# Reading a minibinder interface, side chain by side chain

A methionine projects from a helix of the bacterial UPF0102 protein A3H29_08280, with an isoleucine and leucines on the neighbouring turns and charged residues at the margins. This surface is the target of an 88-residue minibinder, which meets it with two helices and the loop between them.

Target sequence: MSTDGRQILGKMGEDLACCELQRRGYAVLARRYRSRHGEIDIVARDGTAVVFVEVKARHGGRYGSGGAAVTAWKQRRLVRMASEFVARHRLHDTPCRFDVVAIDFEGGRPTIEVYTNAFTA

Starting binder: MSEADREQLGKYRKFLEILAMLPPEQAPVLREVVKEFVEAALKESEEVRREVLEIVEEVTEKYANRGMSREARELLEKIGRILRESLR

Predicted starting complex, target first:
Amino acid sequence: MSTDGRQILGKMGEDLACCELQRRGYAVLARRYRSRHGEIDIVARDGTAVVFVEVKARHGGRYGSGGAAVTAWKQRRLVRMASEFVARHRLHDTPCRFDVVAIDFEGGRPTIEVYTNAFTA
Amino acid sequence: MSEADREQLGKYRKFLEILAMLPPEQAPVLREVVKEFVEAALKESEEVRREVLEIVEEVTEKYANRGMSREARELLEKIGRILRESLR
């Protein structure tokens, strides 16, 4: 199974995001979690909470261009996929939340921000 | 060269420039994605592979005196060696 060049920048962002989350004490449970409804970039545990993480990478652009924003359509898909994950792994009584990791490659050196509870179900 | 090739070369350049600028603690994290980068680049036409190699050499030289970490340099040099071998 090979990766074409169109995916490489996204995978770089996901690797950097995983590294940053681990530095902040998260335990990464899954990467690129797939279901028929789509894909969750990272599933992690932060303390007692299971965290569903969307990675957003920006390669320049205007400051303030909604770095943490996730469209309503994407939010609904993530909530659906998170519900499936919870059911599959029997986590119904476990706190859950949605975080965004925003990576900005402007200026060359990556800056990484973690937005906890970036949106709610 | 097609417009699709030009767009892809831009993505390859962006990847290589970011790699060159990573601090020592972040560069090793990318070892697996560098393997995937190389696999993708090796599937390109000879013309595109030569362009990617030129970008690798350009980026390595550009950032050599701008604080590139040893780890990032090693990854860039590995990419360059593999591409050069593919063009023999």
């Amino acid at each position: 199974m090979s990766t074409d060049g169109r995916q490489i920048l996204g995978k770089m962002g996901e690797d950097l995001a995983c590294c940053e989350l681990q530095r902040r004490g998260y335990a990464v449970l899954a990467r690129r979690y797939r279901s028929r409804h789509g894909e969750i970039d990272i599933v992690a545990r932060d303390g007692t909470a299971v965290v569903f993480v969307e990675v957003k990478a920006r390669h320049g652009g205007r400051y303030g261009s909604g770095g943490a924003a996730v469209t309503a359509w994407k939010q609904r898909r993530l909530v659906r996929m998170a519900s499936e994950f919870v059911a599959r792994h029997r986590l119904h009584d476990t706190p859950c939340r949605f975080d965004v990791v925003a990576i900005d490659f402007e200026g060359g050196r990556p800056t990484i921000e973690v937005y906890t509870n970036a949106f709610t179900a | 060269m097609s417009e699709a090739d030009r767009e892809q070369l831009g993505k390859y350049r962006k990847f290589l420039e970011i790699l060159a600028m990573l601090p020592p603690e972040q560069a090793p994290v990318l070892r697996e994605v560098v393997k995937e980068f190389v696999e993708a680049a090796l599937k390109e036409s000879e013309e595109v592979r030569r362009e990617v190699l030129e970008i690798v050499e350009e980026v390595t030289e550009k950032y050599a005196n701008r604080g590139m970490s040893r780890e990032a340099r090693e990854l860039l040099e590995k990419i360059g060696r593999i591409l050069r071998e593919s063009l023999r």

Every structure and binding change here is a computational prediction, not an observation. Each design is compared with the template, the best design so far, and mutations always refer to the binder.

## The central patch and its flank

The I18D design is predicted to lose much of its affinity. Binder I18 rests against the target's methionine, M12, and its F105, whereas the aspartate version has no reliable binding pose. Burying a charge among these nonpolar side chains is probably too costly.

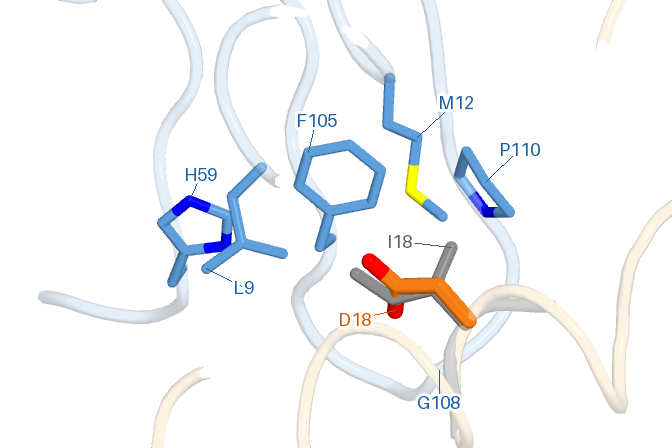
I18D laid onto the earlier pose, with the old side chain gray, the new one orange, and target residues including M12, F105 and P110 blue. These views use one predicted model apiece and draw its polar contacts as dashes; the description keeps to bonds found in a majority of the models.

The binder is altered by V29A, and its modelled grip tightens. Valine in helix 2 touches target D15 and C19, while alanine keeps only C19. Elsewhere, binder L22 gains target L16 and binder V33 gains target I8, suggesting that removing the branched side chain lets its neighbours settle. V29A enters the template.

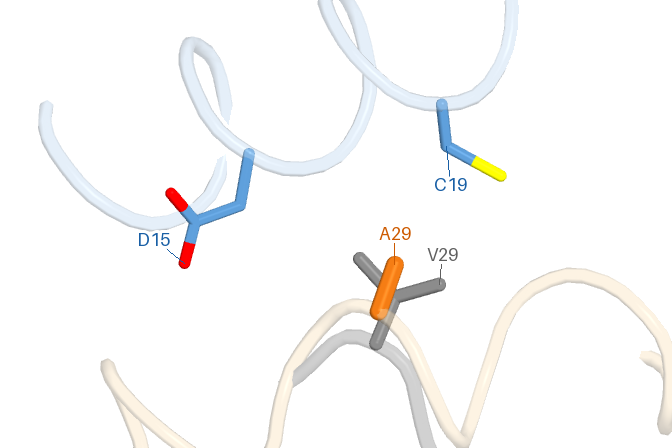
V29A beside target D15 and C19.

The F15L design is expected to bind far worse. The binder's phenylalanine spans target I8, L9 and M12, and with leucine the binder cannot be placed with confidence. Both residues are hydrophobic, so the broad surface of the ring probably matters.

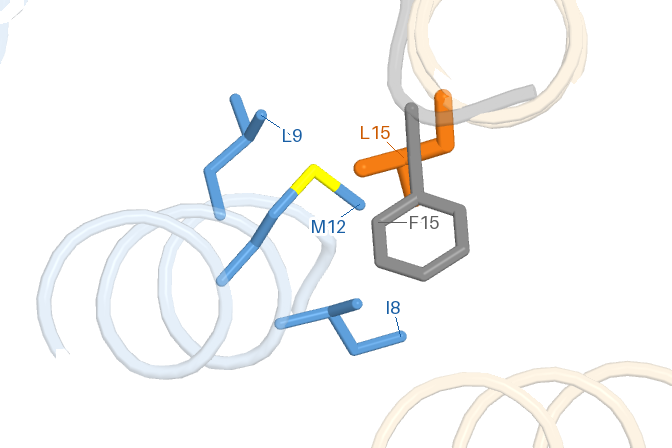
F15L with target I8, L9 and M12.

## Helix 1 and the start of the target helix

The thing to know about K11L with P28K is that the pair strengthens the predicted interaction. Binder lysine 11 touches target L9, while leucine also reaches target G5 and R6. Binder E7 gains a salt bridge to that arginine, although binder Q8 stops packing against target G5.

Removing a positive charge near an arginine makes chemical sense, and binder position 28 has no steady target contact before or after. Still, neither mutation is tested alone, so neither can take the credit. Both are carried forward.

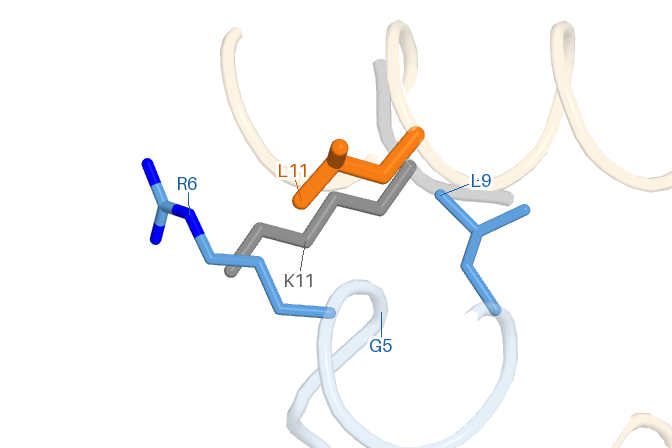
K11L with target G5, R6 and L9.

According to the prediction, E7Y with F15L makes the binder worse at holding the target. Tyrosine only grazes target R6, giving up the salt bridge. Leucine keeps the phenylalanine's partners, but binder L11 and K14 lose target L9, and binder F37 loses target I8. Both lost charge pairing and looser packing may contribute.

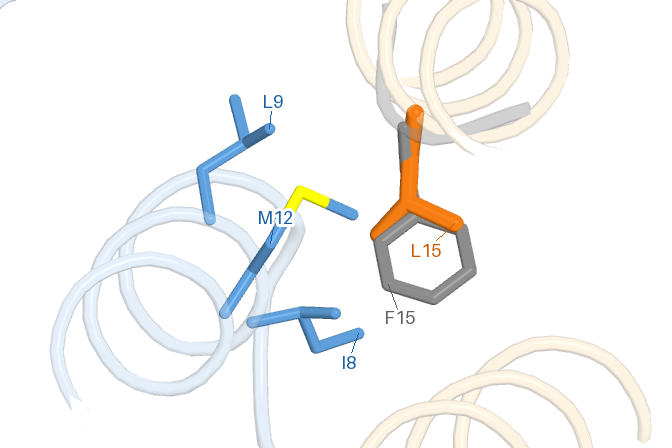
F15L among target I8, L9 and M12.

## Around the methionine

In the design with P23Q and L30R, the computed interaction is greatly weakened. The binder's loop proline lies against target R109, which glutamine scarcely reaches. Binder L30 covers target M12 and L16, whereas arginine turns to a salt bridge with target D15. Contacts with target L9, C19 and P110 also go. The new charge pair apparently cannot repay the lost packing, though the two mutations' effects are not separable.

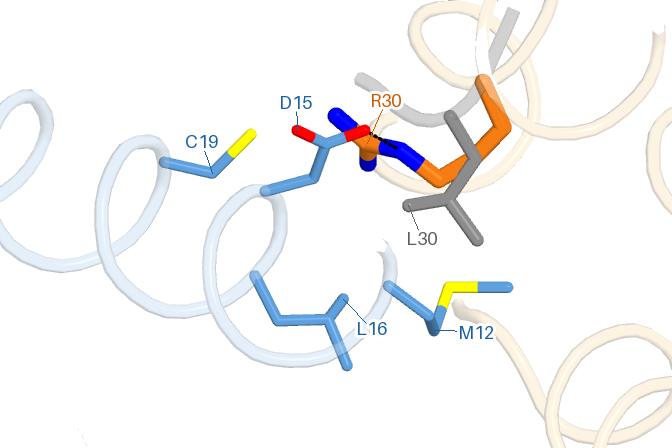
L30R with target M12, D15, L16 and C19.

The I18F design is predicted to suffer a large loss of affinity. In the template, isoleucine fits among target M12, F105 and P110. Phenylalanine instead meets target I8 and M12 in a different binding pose, which suggests that the original niche cannot accommodate a ring.

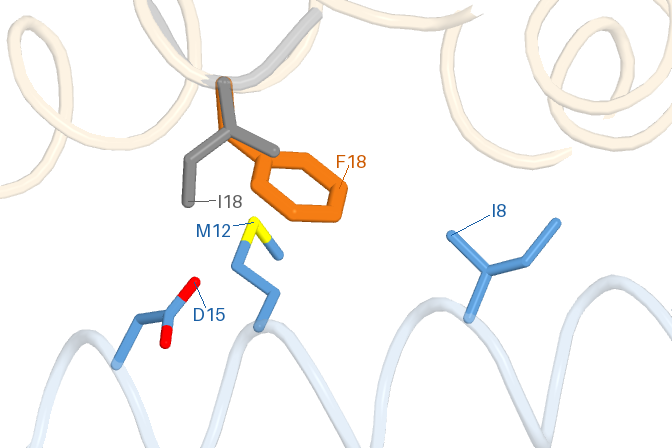
I18F near target I8, M12 and D15, with the old binder laid onto the new pose.

## The rim and the face of helix 2

The binder is altered by K14I and K43T, and its modelled grip stays about the same. Isoleucine 14 retains target L9 and H59 but cannot make lysine's hydrogen bond to the H59 backbone. Binder position 43 goes from no steady contact to brushing target M1, and the backbone of binder M21 loses a hydrogen bond to target R109. These bonds may add little because water competes for them. The template is unchanged.

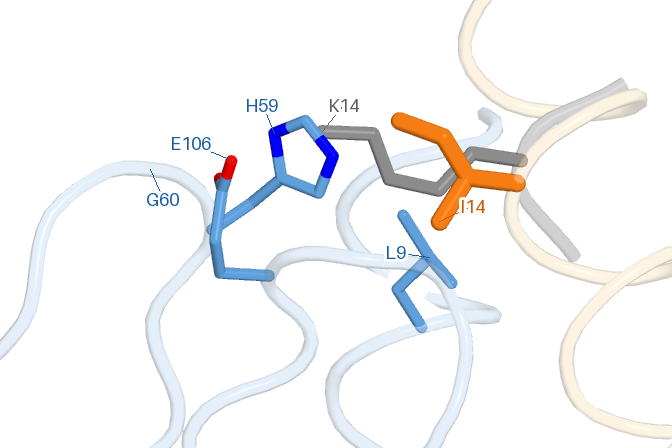
K14I with target L9, H59, G60 and E106.

The A29I design is expected to bind worse. The pose shifts, and position 29 trades target C19 for I8. Binder L30 loses target L16, binder V33 loses target M12, and binder M21 loses its hydrogen bond. Like the original valine, isoleucine branches next to the backbone, which may obstruct close packing of the helices.

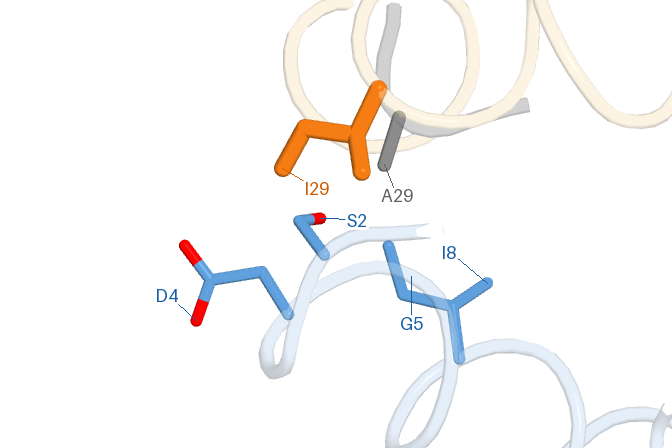
A29I with target S2, D4, G5 and I8, the old binder laid onto the new pose.

The thing to know about Y12F with L30Y is that together they sharply weaken the predicted interaction. Binder Y12 only skims target G5 and I8, while binder L30 sits on target M12 and L16. No trustworthy pose remains after mutation. Crowding by the new tyrosine is plausible, but Y12F cannot be excluded as a cause.

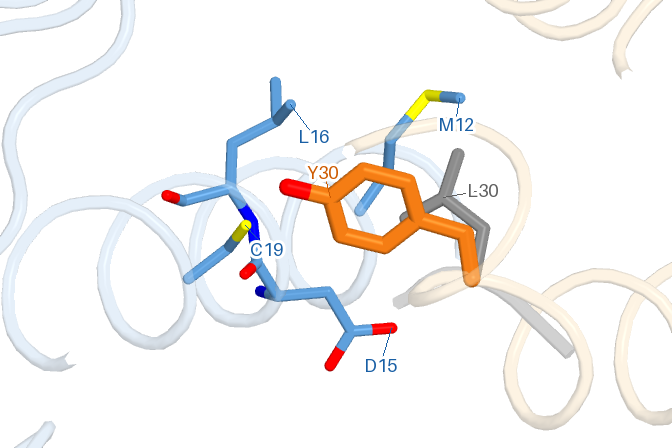
L30Y with target M12, D15, L16 and C19.

According to the prediction, A29K leaves the binder about as good at holding the target, so the template stays. Lysine keeps alanine's contact with target C19, although binder M21 loses its hydrogen bond and binder L30 loses target L16. Since a long, flexible side chain is tolerated, shape seems to matter more here than size.

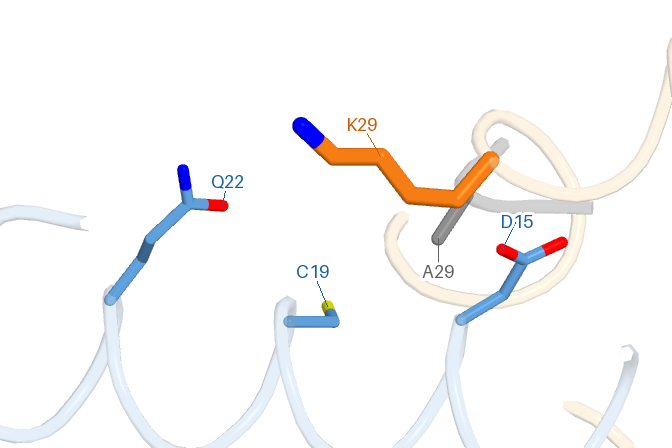
A29K beside target D15, C19 and Q22.

In the design with A29G and E44N, the computed interaction is roughly preserved. Glycine gives up target C19 and only brushes target D15, and binder L30 again loses target L16. Binder loop position 44 has no steady target contact either way. The cysteine contact appears dispensable, but neither mutation is adopted.

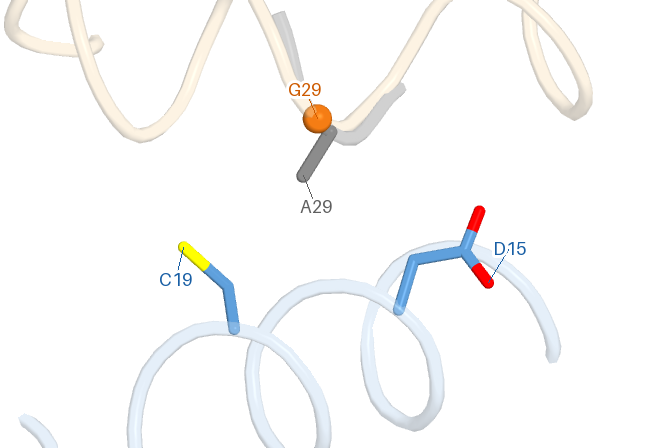
A29G beside target D15 and C19.

## Helix 1, from the core to the target's N-terminus

The I18Y design is predicted to have far lower affinity. Isoleucine's contacts with target M12, F105 and P110 give way to a different pose, with tyrosine against target M12 and D15. Taken with aspartate and phenylalanine, this suggests a niche suited to a compact aliphatic side chain.

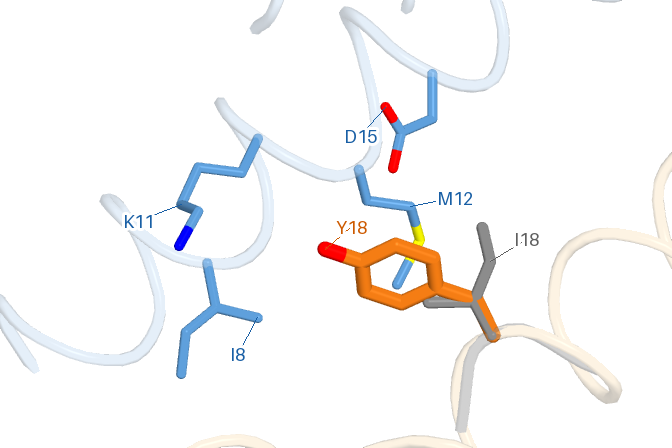
I18Y with target I8, K11, M12 and D15, the old binder laid onto the new pose.

The binder is altered by Q8E, and its modelled grip tightens. Glutamate keeps glutamine's hydrogen bond to the backbone of target G5 and adds packing against target S2. It also approaches the like charge of target D4, so the contacts explain the gain only partly. One possibility is that the N-terminal end of the target helix, with its free backbone NH groups, welcomes a negative charge. Q8E joins the template.

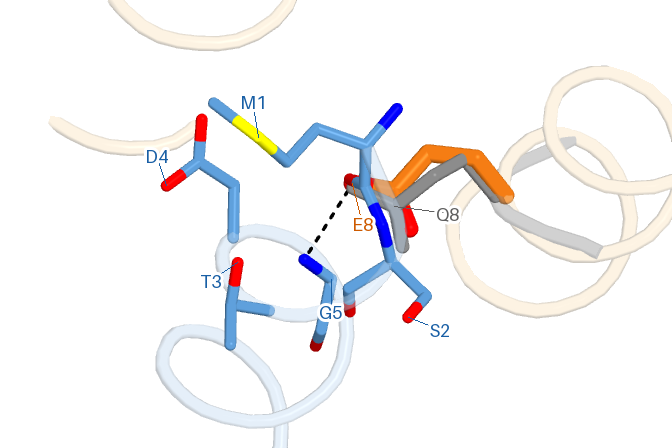
Q8E with target M1, S2, T3, D4 and G5.

## The connecting loop and its neighbouring helices

The L22K design is expected to bind far worse. The binder's loop leucine lies against target P110, and lysine leaves no dependable pose. The nonpolar proline ring is probably a poor partner for a charged side chain.

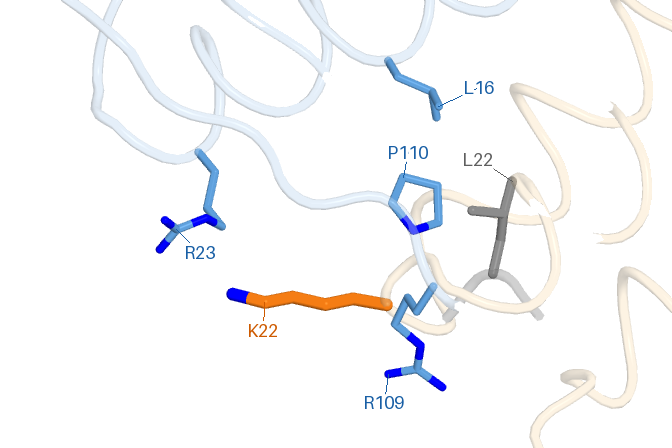
L22K laid onto the earlier pose, with target L16, R23, R109 and P110.

The thing to know about E25L is that it leaves the predicted interaction essentially alone. Glutamate and leucine both hardly reach target C19, so the added hydrophobic surface presumably finds little to cover. The template keeps glutamate.

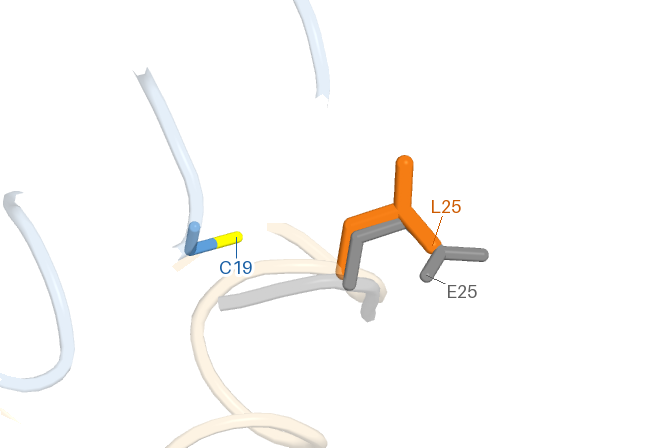
E25L near target C19.

According to the prediction, F15L with A40H makes the binder far worse at holding the target. Leucine keeps target I8 and M12 but loses target L9. Histidine adds target I8 to alanine's contact with target D4. Meanwhile, binder E8 gains packing against target D4, and binder V33 loses target I8. The outcome agrees with F15L alone, leaving the histidine's own effect unknown.

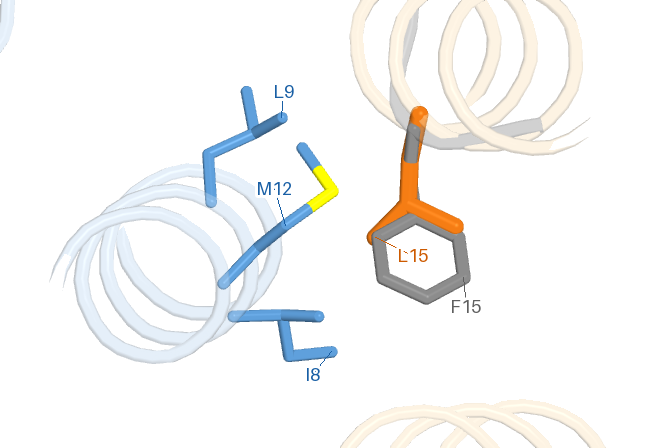
F15L against target I8, L9 and M12.

## The whole interface

The best design carries Q8E, K11L, P28K and V29A. Its interface is modelled with confidence, and it is predicted to bind far better than the starting binder.

Final binder: MSEADREELGLYRKFLEILAMLPPEQAKALREVVKEFVEAALKESEEVRREVLEIVEEVTEKYANRGMSREARELLEKIGRILRESLR

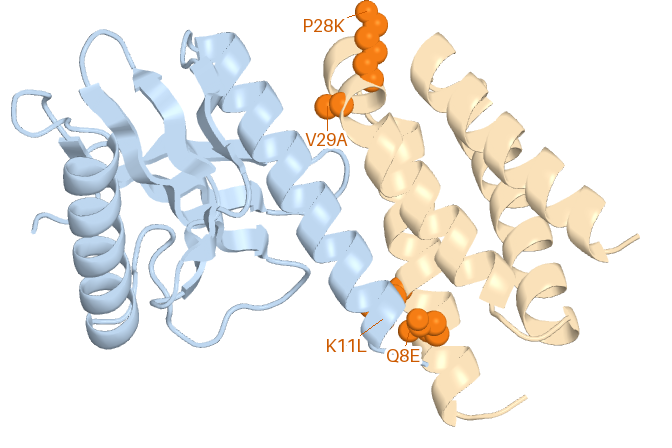
The final complex, with the target pale blue, the binder pale orange, and side chains that differ from the start as orange spheres.

The predictions favor a closely fitted hydrophobic core around target M12. On the binder, that means an aromatic ring at 15, a compact aliphatic residue at 18, and leucine at 22 against target P110. Leucine also seems preferred at 30, though that evidence comes from paired mutations. At 29, alanine outperforms the beta-branched valine and isoleucine, while lysine and apparently glycine are tolerated.

Near the start of the target helix, the predictions favor glutamate at binder position 8. Paired mutations also support leucine at 11, introduced with lysine at 28, and a glutamate at 7 to meet target R6. The changes to avoid are shrinking F15 to leucine, branching close to the backbone at 29, charges at 18, 22 and probably 30, and aromatic rings at 18 and probably 30.